User: What surface does this antibody Fv cover on its target, a UXT-like protein from Spirurina?

Target: MNRSPDECEKYRRFVSERLEVDLADVMKRLNAIVEEIRDYEVLQLAISKIKAAGVKESLETQVNIGRDIFCEAVIAKSDRVIVKLCADIFAELTLDRAEVFIEQRIKLLNLRACLLEKEAHSIRARIHLVLSSLEQLTALH

Starting design: VH: QVQLVQSGAEVKKPGSSVKVSCKASGYTFTRLVINWVRQAPGQGLEWIGQIIAGSGNTNYNAKFQGRVTITVDKSTTTAYMELSSLRSEDTAVYFCAGGNEYYMKGGFDYWGQGTTVTVSS VL: DIQMTQSPSSLSASVGDRVTITCKASQDIRSKLAWYQQKPGKAPKFLIYYARRRAWGVPDRFSGSGSGTDFTLTISSLQPEDFATYFCQQNYDTPYTFGQGTKLEIK

Backbone model:
């Protein structure tokens, strides 16, 4: 079966318009997850420091916990924190419950990152396969 | 996957210019960001600048501003780095390195083989 | 400009050792840090991206950690092929800057 120049161009456009676009989307989502994990880890460290110092007096502070999300804590005791559960939903948690929530959230985000990395690898392999096949066809000329 | 192949070694006199080429293949060229990095003998790595291959927009390290020009030729999928007013301290291996415009913030995952530029009288 | 300081500048270790190399940024760079391995006469090889994620094909004995200003590359069980110079690089803001390098020599 002969492959015409038009068929080769269809495969090149499949790579540039589908596979490379899909790879870019996967990598963009991976970057967002990496940033979210970092934001939780910053909060995790902050909670660890509060616990190490002990709860002595009430605290009032506004803390940027990532992605321009501010947590204003008007707390009679410094043993509670407000965390984002999803988009517009927040919960007030004790420091111990917040630590458990953050650990589970980071685990979930890392699993999602691993899946995205596998997807990216699969897409890169498909790009390589298609481009290698086209290179063989052009080499026959 | 992405392959970056550079031009050969150059020997130059002080005060002259050098233009190093970097041919890219294995990815859509206009989606690449090509960086130039140099390494003097026995020294670390120094970022010179970058070009977004699709737009032609450049960003240079201020240390090289006024002496460096980075360009692309989309028809040959080749990037160029020209360094003028050469001095002996410009003796180094010059690398092109790159990644996809969406994940360049993770690092440079593709590197050329390097081009040795020697500046001597 | 963001300065990247590596420690140590060189070290000697035996096959099987656990090796740790640190990198400190002069300001918060979030997780925008890469690690590279470079053997004499070769281009740098991409090891770690986003501070902690292994690049494709990198053995799992390599791991990265840290965020903000303090970062670490760990080789859990040193192999003979790991003899090289290691560089960190921030990708947070231009000019993108590298650490001065850590030369790993095998005893």
């Amino acid at each position: 079966m002969n492959r015409s120049p038009d068929e080769c161009e269809k495969y090149r456009r499949f790579v540039s318009e589908r596979l490379e676009v899909d790879l870019a989307d996967v990598m963009k989502r991976l970057n967002a997850i990496v940033e979210e994990i970092r934001d939780y880890e910053v909060l995790q460290l902050a909670i660890s420091k509060i616990k190490a110092a002990g709860v002595k007096e009430s605290l009032e502070t506004q803390v940027n916990i990532g992605r321009d999300i501010f947590c204003e804590a008007v707390i009679a005791k410094s043993d509670r924190v407000i965390v984002k559960l999803c988009a517009d939903i927040f919960a007030e948690l004790t420091l111990d419950r917040a630590e458990v929530f953050i650990e589970q959230r980071i685990k979930l985000l890392n699993l999602r990152a691993c899946l995205l990395e596998k997807e990216a690898h699969s897409i890169r392999a498909r790009i390589h396969l298609v481009l290698s096949s086209l290179e063989q066809l052009t080499a026959l000329h | 996957q992405v392959q970056l192949v550079q031009s050969g070694a150059e020997v130059k006199k002080p005060g002259s210019s050098v233009k190093v080429s970097c041919k890219a293949s294995g990815y859509t060229f206009t989606r690449l960001v090509i960086n130039w990095v140099r390494q003097a003998p026995g020294q670390g790595l120094e970022w010179i600048g970058q070009i977004i291959a699709g737009s032609g927009n450049t960003n240079y390290n201020a240390k090289f501003q006024g002496r460096v020009t980075i360009t692309v030729d989309k028809s040959t999928t080749t990037a160029y780095m020209e360094l003028s007013s050469l001095r002996s301290e410009d003796t180094a291996v010059y690398f092109c390195a790159g990644g996809n415009e969406y994940y360049m913030k993770g690092g440079f995952d593709y590197w050329g083989q390097g081009t040795t530029v020697t500046v001597s009288s | 400009d963001i300065q990247m300081t590596q420690s140590p500048s060189s070290l000697s270790a035996s096959v099987g050792d656990r090796v740790t190399i640190t990198c400190k940024a002069s300001q918060d760079i979030r997780s925008k840090l890469a690690w590279y391995q470079q053997k004499p006469g070769k281009a740098p090889k991409f090891l770690i991206y986003y501070a902690r994620r292994r690049a494709w094909g990198v053995p799992d004995r390599f791991s990265g950690s840290g965020s903000g200003t303090d970062f670490t590359l760990t080789i859990s069980s040193l192999q003979p092929e790991d003899f090289a110079t290691y560089f960190c690089q921030q990708n947070y803001d231009t000019p993108y800057t590298f650490g001065q390098g850590t030369k790993l020599e095998i005893k």

Expert: It covers a helical surface formed by target residues from about S16 to E41 and from N110 onward, where hydrophobic side chains lie among charged ones. Nothing here has been made or assayed, so all structures and binding effects are predictions. Numbering is sequential along each chain, not an antibody scheme.

User: What comes of heavy-chain I to N at position 52 with light-chain S to Y at position 31?

Expert: The pair is predicted to strengthen binding and becomes the baseline. Light-chain S31 only grazes target V34 and R38, whereas tyrosine lies against V34, I37, R38 and E41 and hydrogen-bonds to E41. A ring with a polar tip plausibly suits this mixed patch. Heavy-chain position 52 has no stable contact either way, though its contribution cannot be separated.

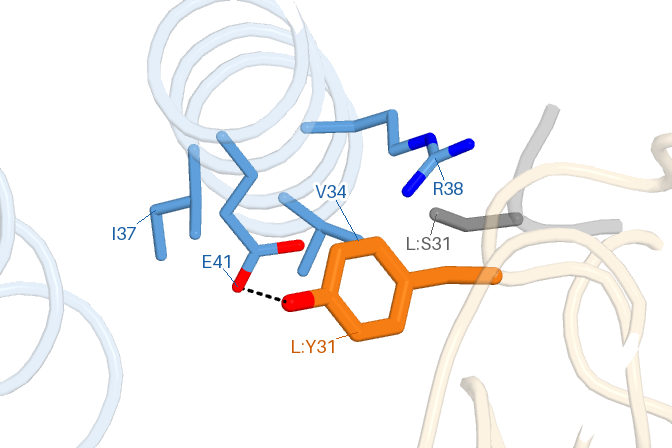
Light-chain S to Y at position 31, with the old side chain gray, the new one orange, and target V34, I37, R38 and E41 blue. In every panel, a dashed line is a polar contact in that particular model; some don't hold up in repeat predictions, and the text doesn't count them.

User: Next, heavy-chain T to L at position 28 and light-chain Y to L at position 49?

Expert: Binding is predicted to weaken greatly, with no reliable pose. In the baseline, heavy-chain T28 hydrogen-bonds to target E20, while light-chain framework Y49 rests on L30 and hydrogen-bonds to E117. Leucine has no hydroxyl to offer at either site.

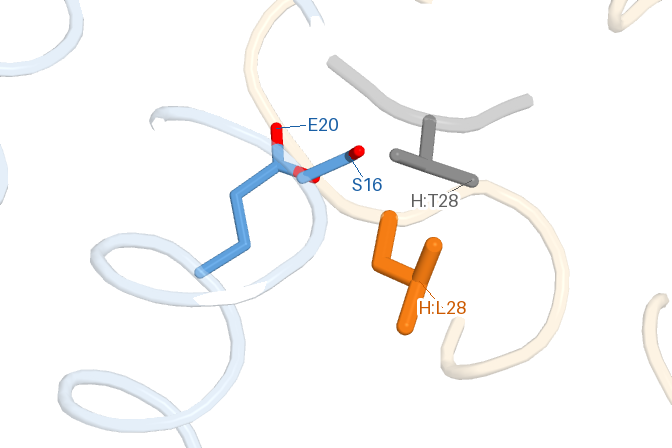
Heavy-chain T to L at position 28, beside target S16 and E20.

User: How about two light-chain mutations, Y to E at position 31 and Y to T at position 50?

Expert: These are expected to reduce affinity sharply, and the binder's placement becomes uncertain. Both rings cover hydrophobic surface, with light-chain Y50 against target L30, N31 and V34. Threonine probably covers less, and glutamate would bring negative charge near target E41.

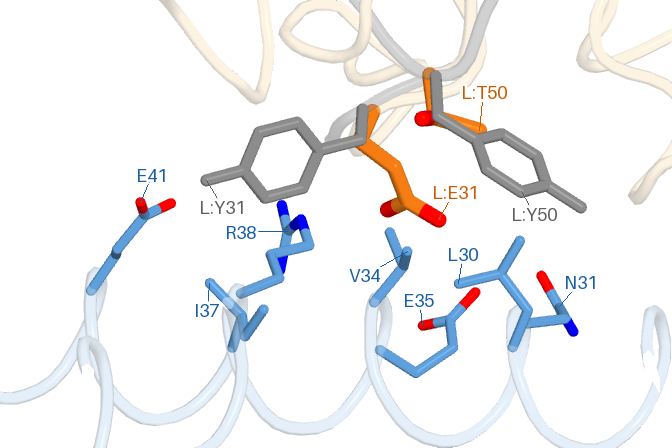
Light-chain Y to E at position 31 and Y to T at position 50, with target L30, N31, V34, I37, R38 and E41.

User: And heavy-chain Y to H at position 103 with light-chain Y to R at position 31?

Expert: Much weaker binding is predicted. The histidine keeps contact with target M27 but loses R124. The arginine forms a salt bridge with target E41 yet gives up I37, and light-chain Y50 comes off L30. The new charge pair apparently cannot make up for the lost packing.

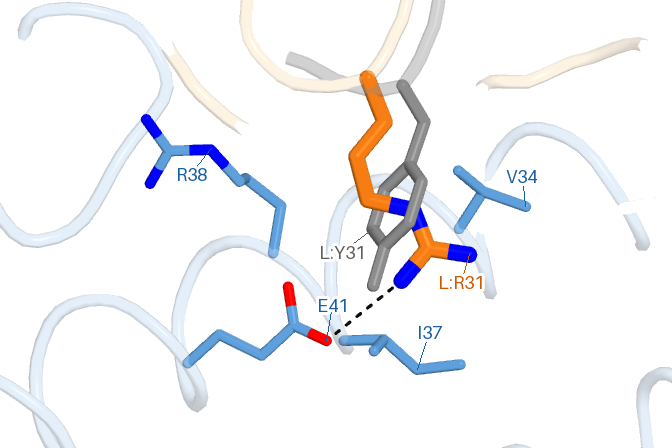
Light-chain Y to R at position 31, among target V34, I37, R38 and E41.

User: What about heavy-chain R to N at position 31 and D to A at position 109?

Expert: Affinity is expected to fall steeply, and no dependable pose emerges. Heavy-chain R31 pairs with target E20 and hydrogen-bonds to the S16 backbone, while heavy-chain D109 pairs with R124. Neutral replacements can form neither salt bridge, and either loss could matter.

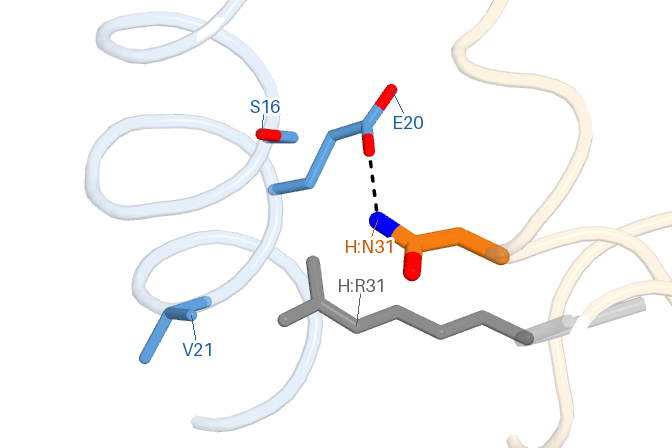
Heavy-chain R to N at position 31, near target S16, E20 and V21.

User: How does a round with heavy-chain Y to G at position 102 and light-chain R to V at position 53 go?

Expert: It is predicted to weaken binding. Glycine gives up the tyrosine's packing on target A24 and K28. Valine touches target L30 and E117 but cannot reproduce the arginine's salt bridge to E117 or hydrogen bond to N110. The binder shifts, and its new contacts apparently do not compensate.

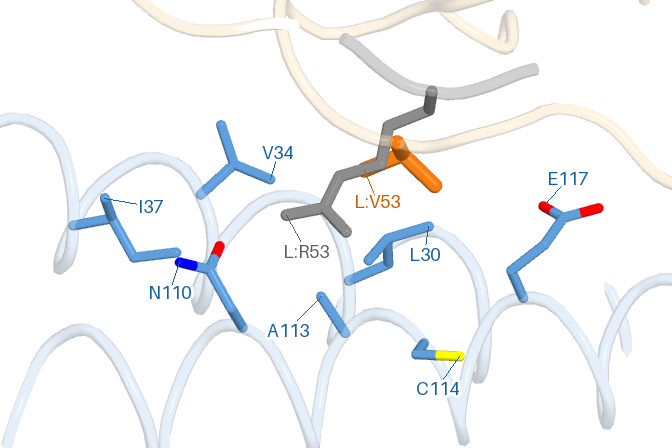
Light-chain R to V at position 53, with target L30, N110 and E117.

User: Suppose we take heavy-chain T to N at position 28 and light-chain Y to S at position 50?

Expert: That is expected to reduce affinity greatly, leaving no trustworthy pose. Serine is probably too small to replace the ring over target L30, N31 and V34. The threonine's hydrogen bonds to target E20 are also at stake, so the cause is not isolated.

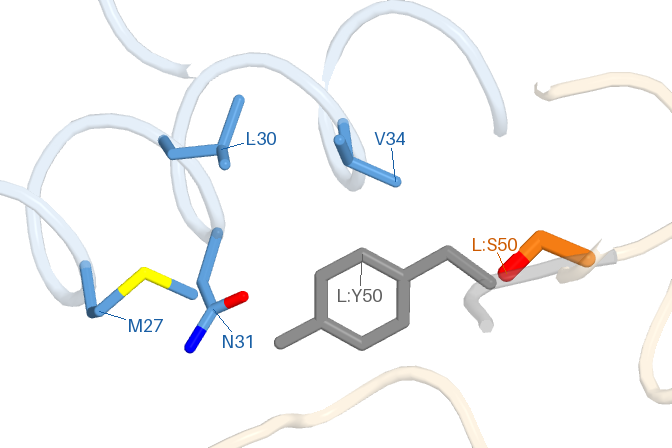
Light-chain Y to S at position 50, facing target M27, L30, N31 and V34.

User: What happens with heavy-chain Y to L at position 103 and light-chain D to G at position 28?

Expert: The prediction is far weaker binding. Leucine, like histidine earlier, keeps target M27 but loses R124, suggesting that tyrosine's reach is useful. Glycine removes a salt bridge to target R38. The pose moves, and light-chain R30 also loses its pairing with target D39.

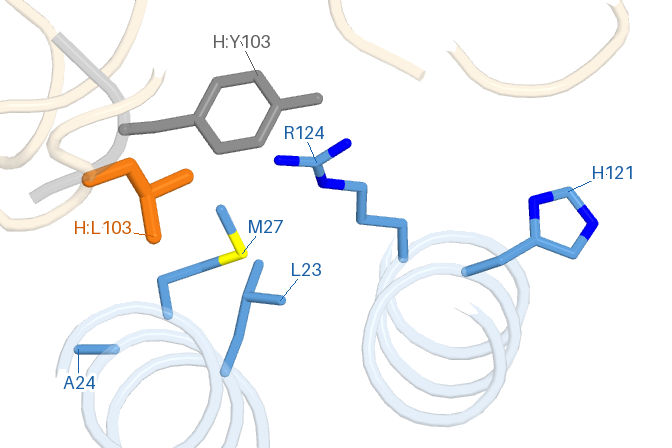
Heavy-chain Y to L at position 103, with target A24, M27 and R124.

User: And light-chain R to Y at position 30 together with Y to K at position 31?

Expert: A large drop in affinity is expected, and the pose cannot be placed with confidence. Light-chain R30 bridges target E35 and D39, whose charges tyrosine cannot balance. Lysine might reach target E41, but lacks the broad ring that covers V34 and I37.

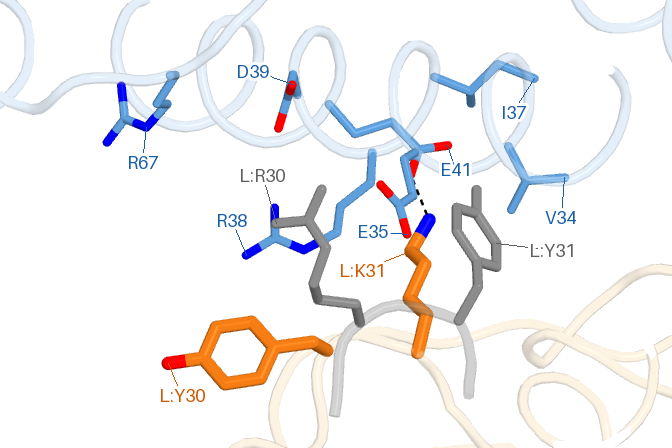
Light-chain R to Y at position 30 and Y to K at position 31, with target V34, E35, I37, D39 and E41.

User: What of heavy-chain N to L at position 52 with light-chain Y to S at position 31?

Expert: Together they are predicted to weaken binding. Serine again only brushes target V34 and R38, and the hydrogen bond from light-chain S67 to R38 disappears. Heavy-chain position 52 still makes no lasting contact, which points toward the tyrosine as the useful part of the first round without proving it.

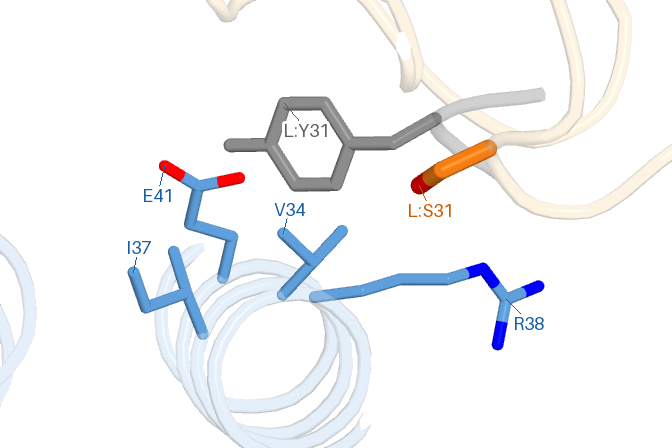
Light-chain Y to S at position 31, beside target V34, I37, R38 and E41.

User: How do heavy-chain T to N at position 28 and M to Y at position 104 fare?

Expert: They are expected to enhance affinity, and this design becomes the baseline. Neither new residue holds a stable contact, and the threonine's bonds to target E20 vanish, so direct contacts do not explain the gain. The binder shifts: heavy-chain R31 leaves target S16 and E20, the heavy-chain Q1 backbone bonds to E20, and heavy-chain Y27 meets V21. Heavy-chain Y103 takes over target A24 from its neighbor Y102.

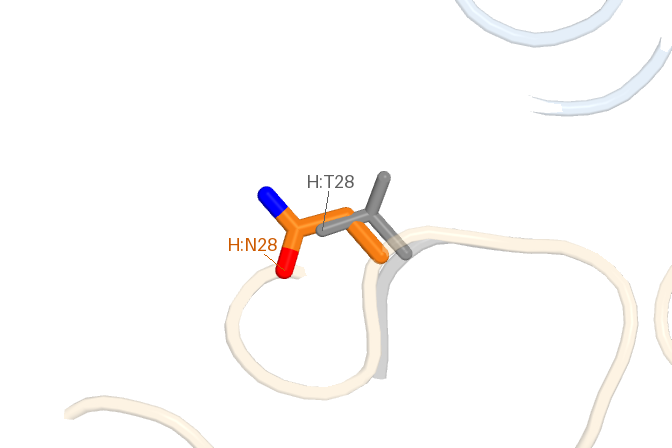
Heavy-chain T to N at position 28, with the old binder laid onto the new pose and no target residue close enough to draw.

User: From there, heavy-chain Y to D at position 110 and light-chain R to I at position 30?

Expert: Binding is predicted to weaken markedly. Aspartate trades a hydrogen bond with target R124 for a salt bridge, but isoleucine keeps only the packing on R38 and forfeits the bridges to E35 and D39. Heavy-chain Q1 and Y27 also lose their hold around target E20. The uncovered acidic pair is a plausible cause.

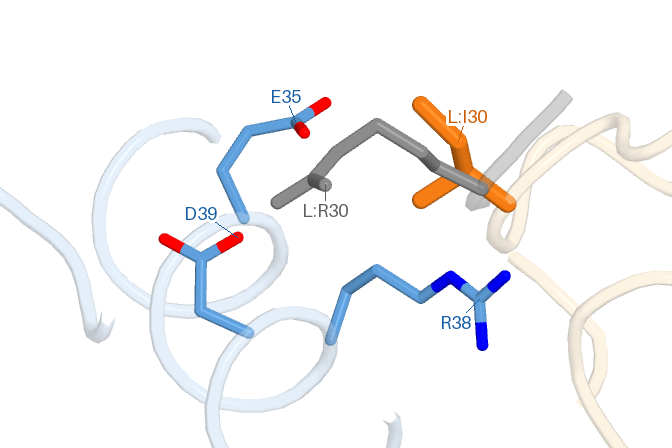
Light-chain R to I at position 30, with target E35, R38 and D39.

User: What about heavy-chain Y to R at position 102 and light-chain R to I at position 52?

Expert: Expected affinity is greatly reduced, with no credible pose. Heavy-chain Y102 lies against target K28, which might repel an arginine. Light-chain R52 only skims target E41, though removing its charge could still matter.

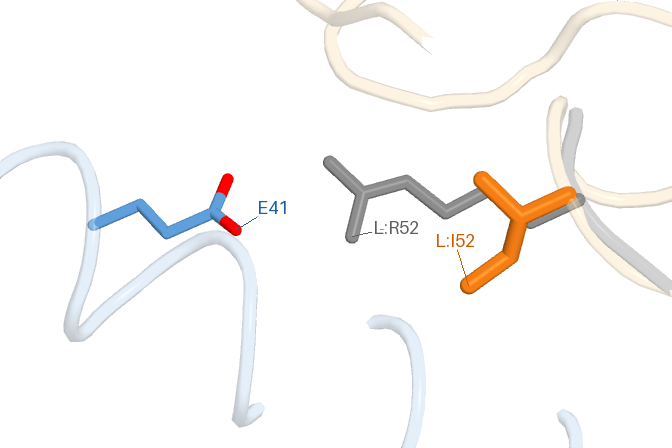
Light-chain R to I at position 52, near target E41, with the variant laid onto the earlier design's pose.

User: And heavy-chain N to T at position 28 with G to R at position 99?

Expert: This round is predicted to weaken binding. The restored threonine only grazes target S16 and E20, and position 99 has no stable contact before or after. The pose shifts, returning heavy-chain R31 to S16 and E20 while losing the contacts with V21 and K28. Either mutation could drive that movement.

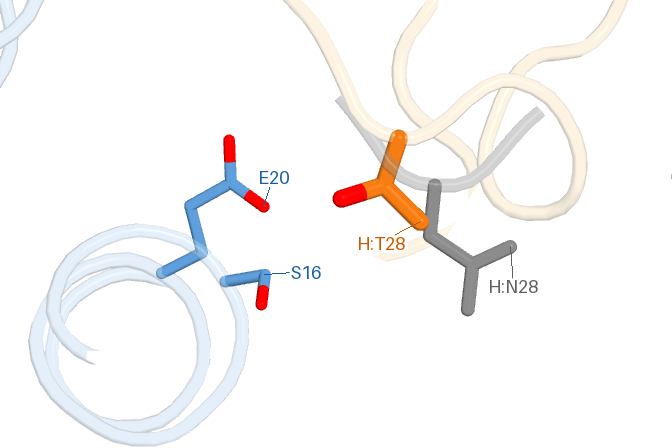
Heavy-chain N to T at position 28, near target S16 and E20, with the old binder laid onto the new pose.

User: Which design is best overall, and what does this target want?

Expert: The best carries light-chain Y31 with heavy-chain N28, N52 and Y104. It is predicted to bind far more strongly than the start, although its modelled interface is only moderately certain.

Final design: VH: QVQLVQSGAEVKKPGSSVKVSCKASGYNFTRLVINWVRQAPGQGLEWIGQINAGSGNTNYNAKFQGRVTITVDKSTTTAYMELSSLRSEDTAVYFCAGGNEYYYKGGFDYWGQGTTVTVSS VL: DIQMTQSPSSLSASVGDRVTITCKASQDIRYKLAWYQQKPGKAPKFLIYYARRRAWGVPDRFSGSGSGTDFTLTISSLQPEDFATYFCQQNYDTPYTFGQGTKLEIK

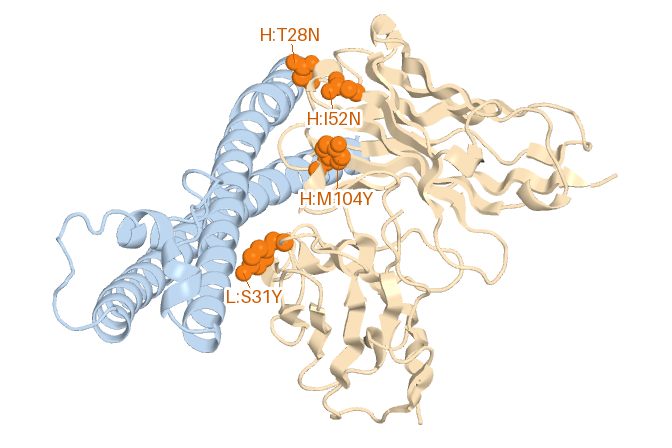
The whole final complex, with the target pale blue, the binder pale orange, and side chains that differ from the start as orange spheres.

The predictions favor aromatic cover along the target's helical surface: light-chain Y31 over V34, I37 and E41, light-chain Y49 and Y50 over M27, L30, N31 and V34, and heavy-chain Y102 and Y103 over A24, M27 and K28. Light-chain W56 covers target H121, R124 and A125.

They also favor matching charges: basic light-chain R30 and K32 at the target's E35 and D39 patch, light-chain R53 at E117, and acidic light-chain D28 and heavy-chain D109 at R38 and R124 respectively. Contacts around target E20 appear more adaptable.

They disfavor shrinking the contacting tyrosines, replacing them with charged residues, or neutralizing those salt bridges. Because every round pairs mutations, each single-position preference remains an inference.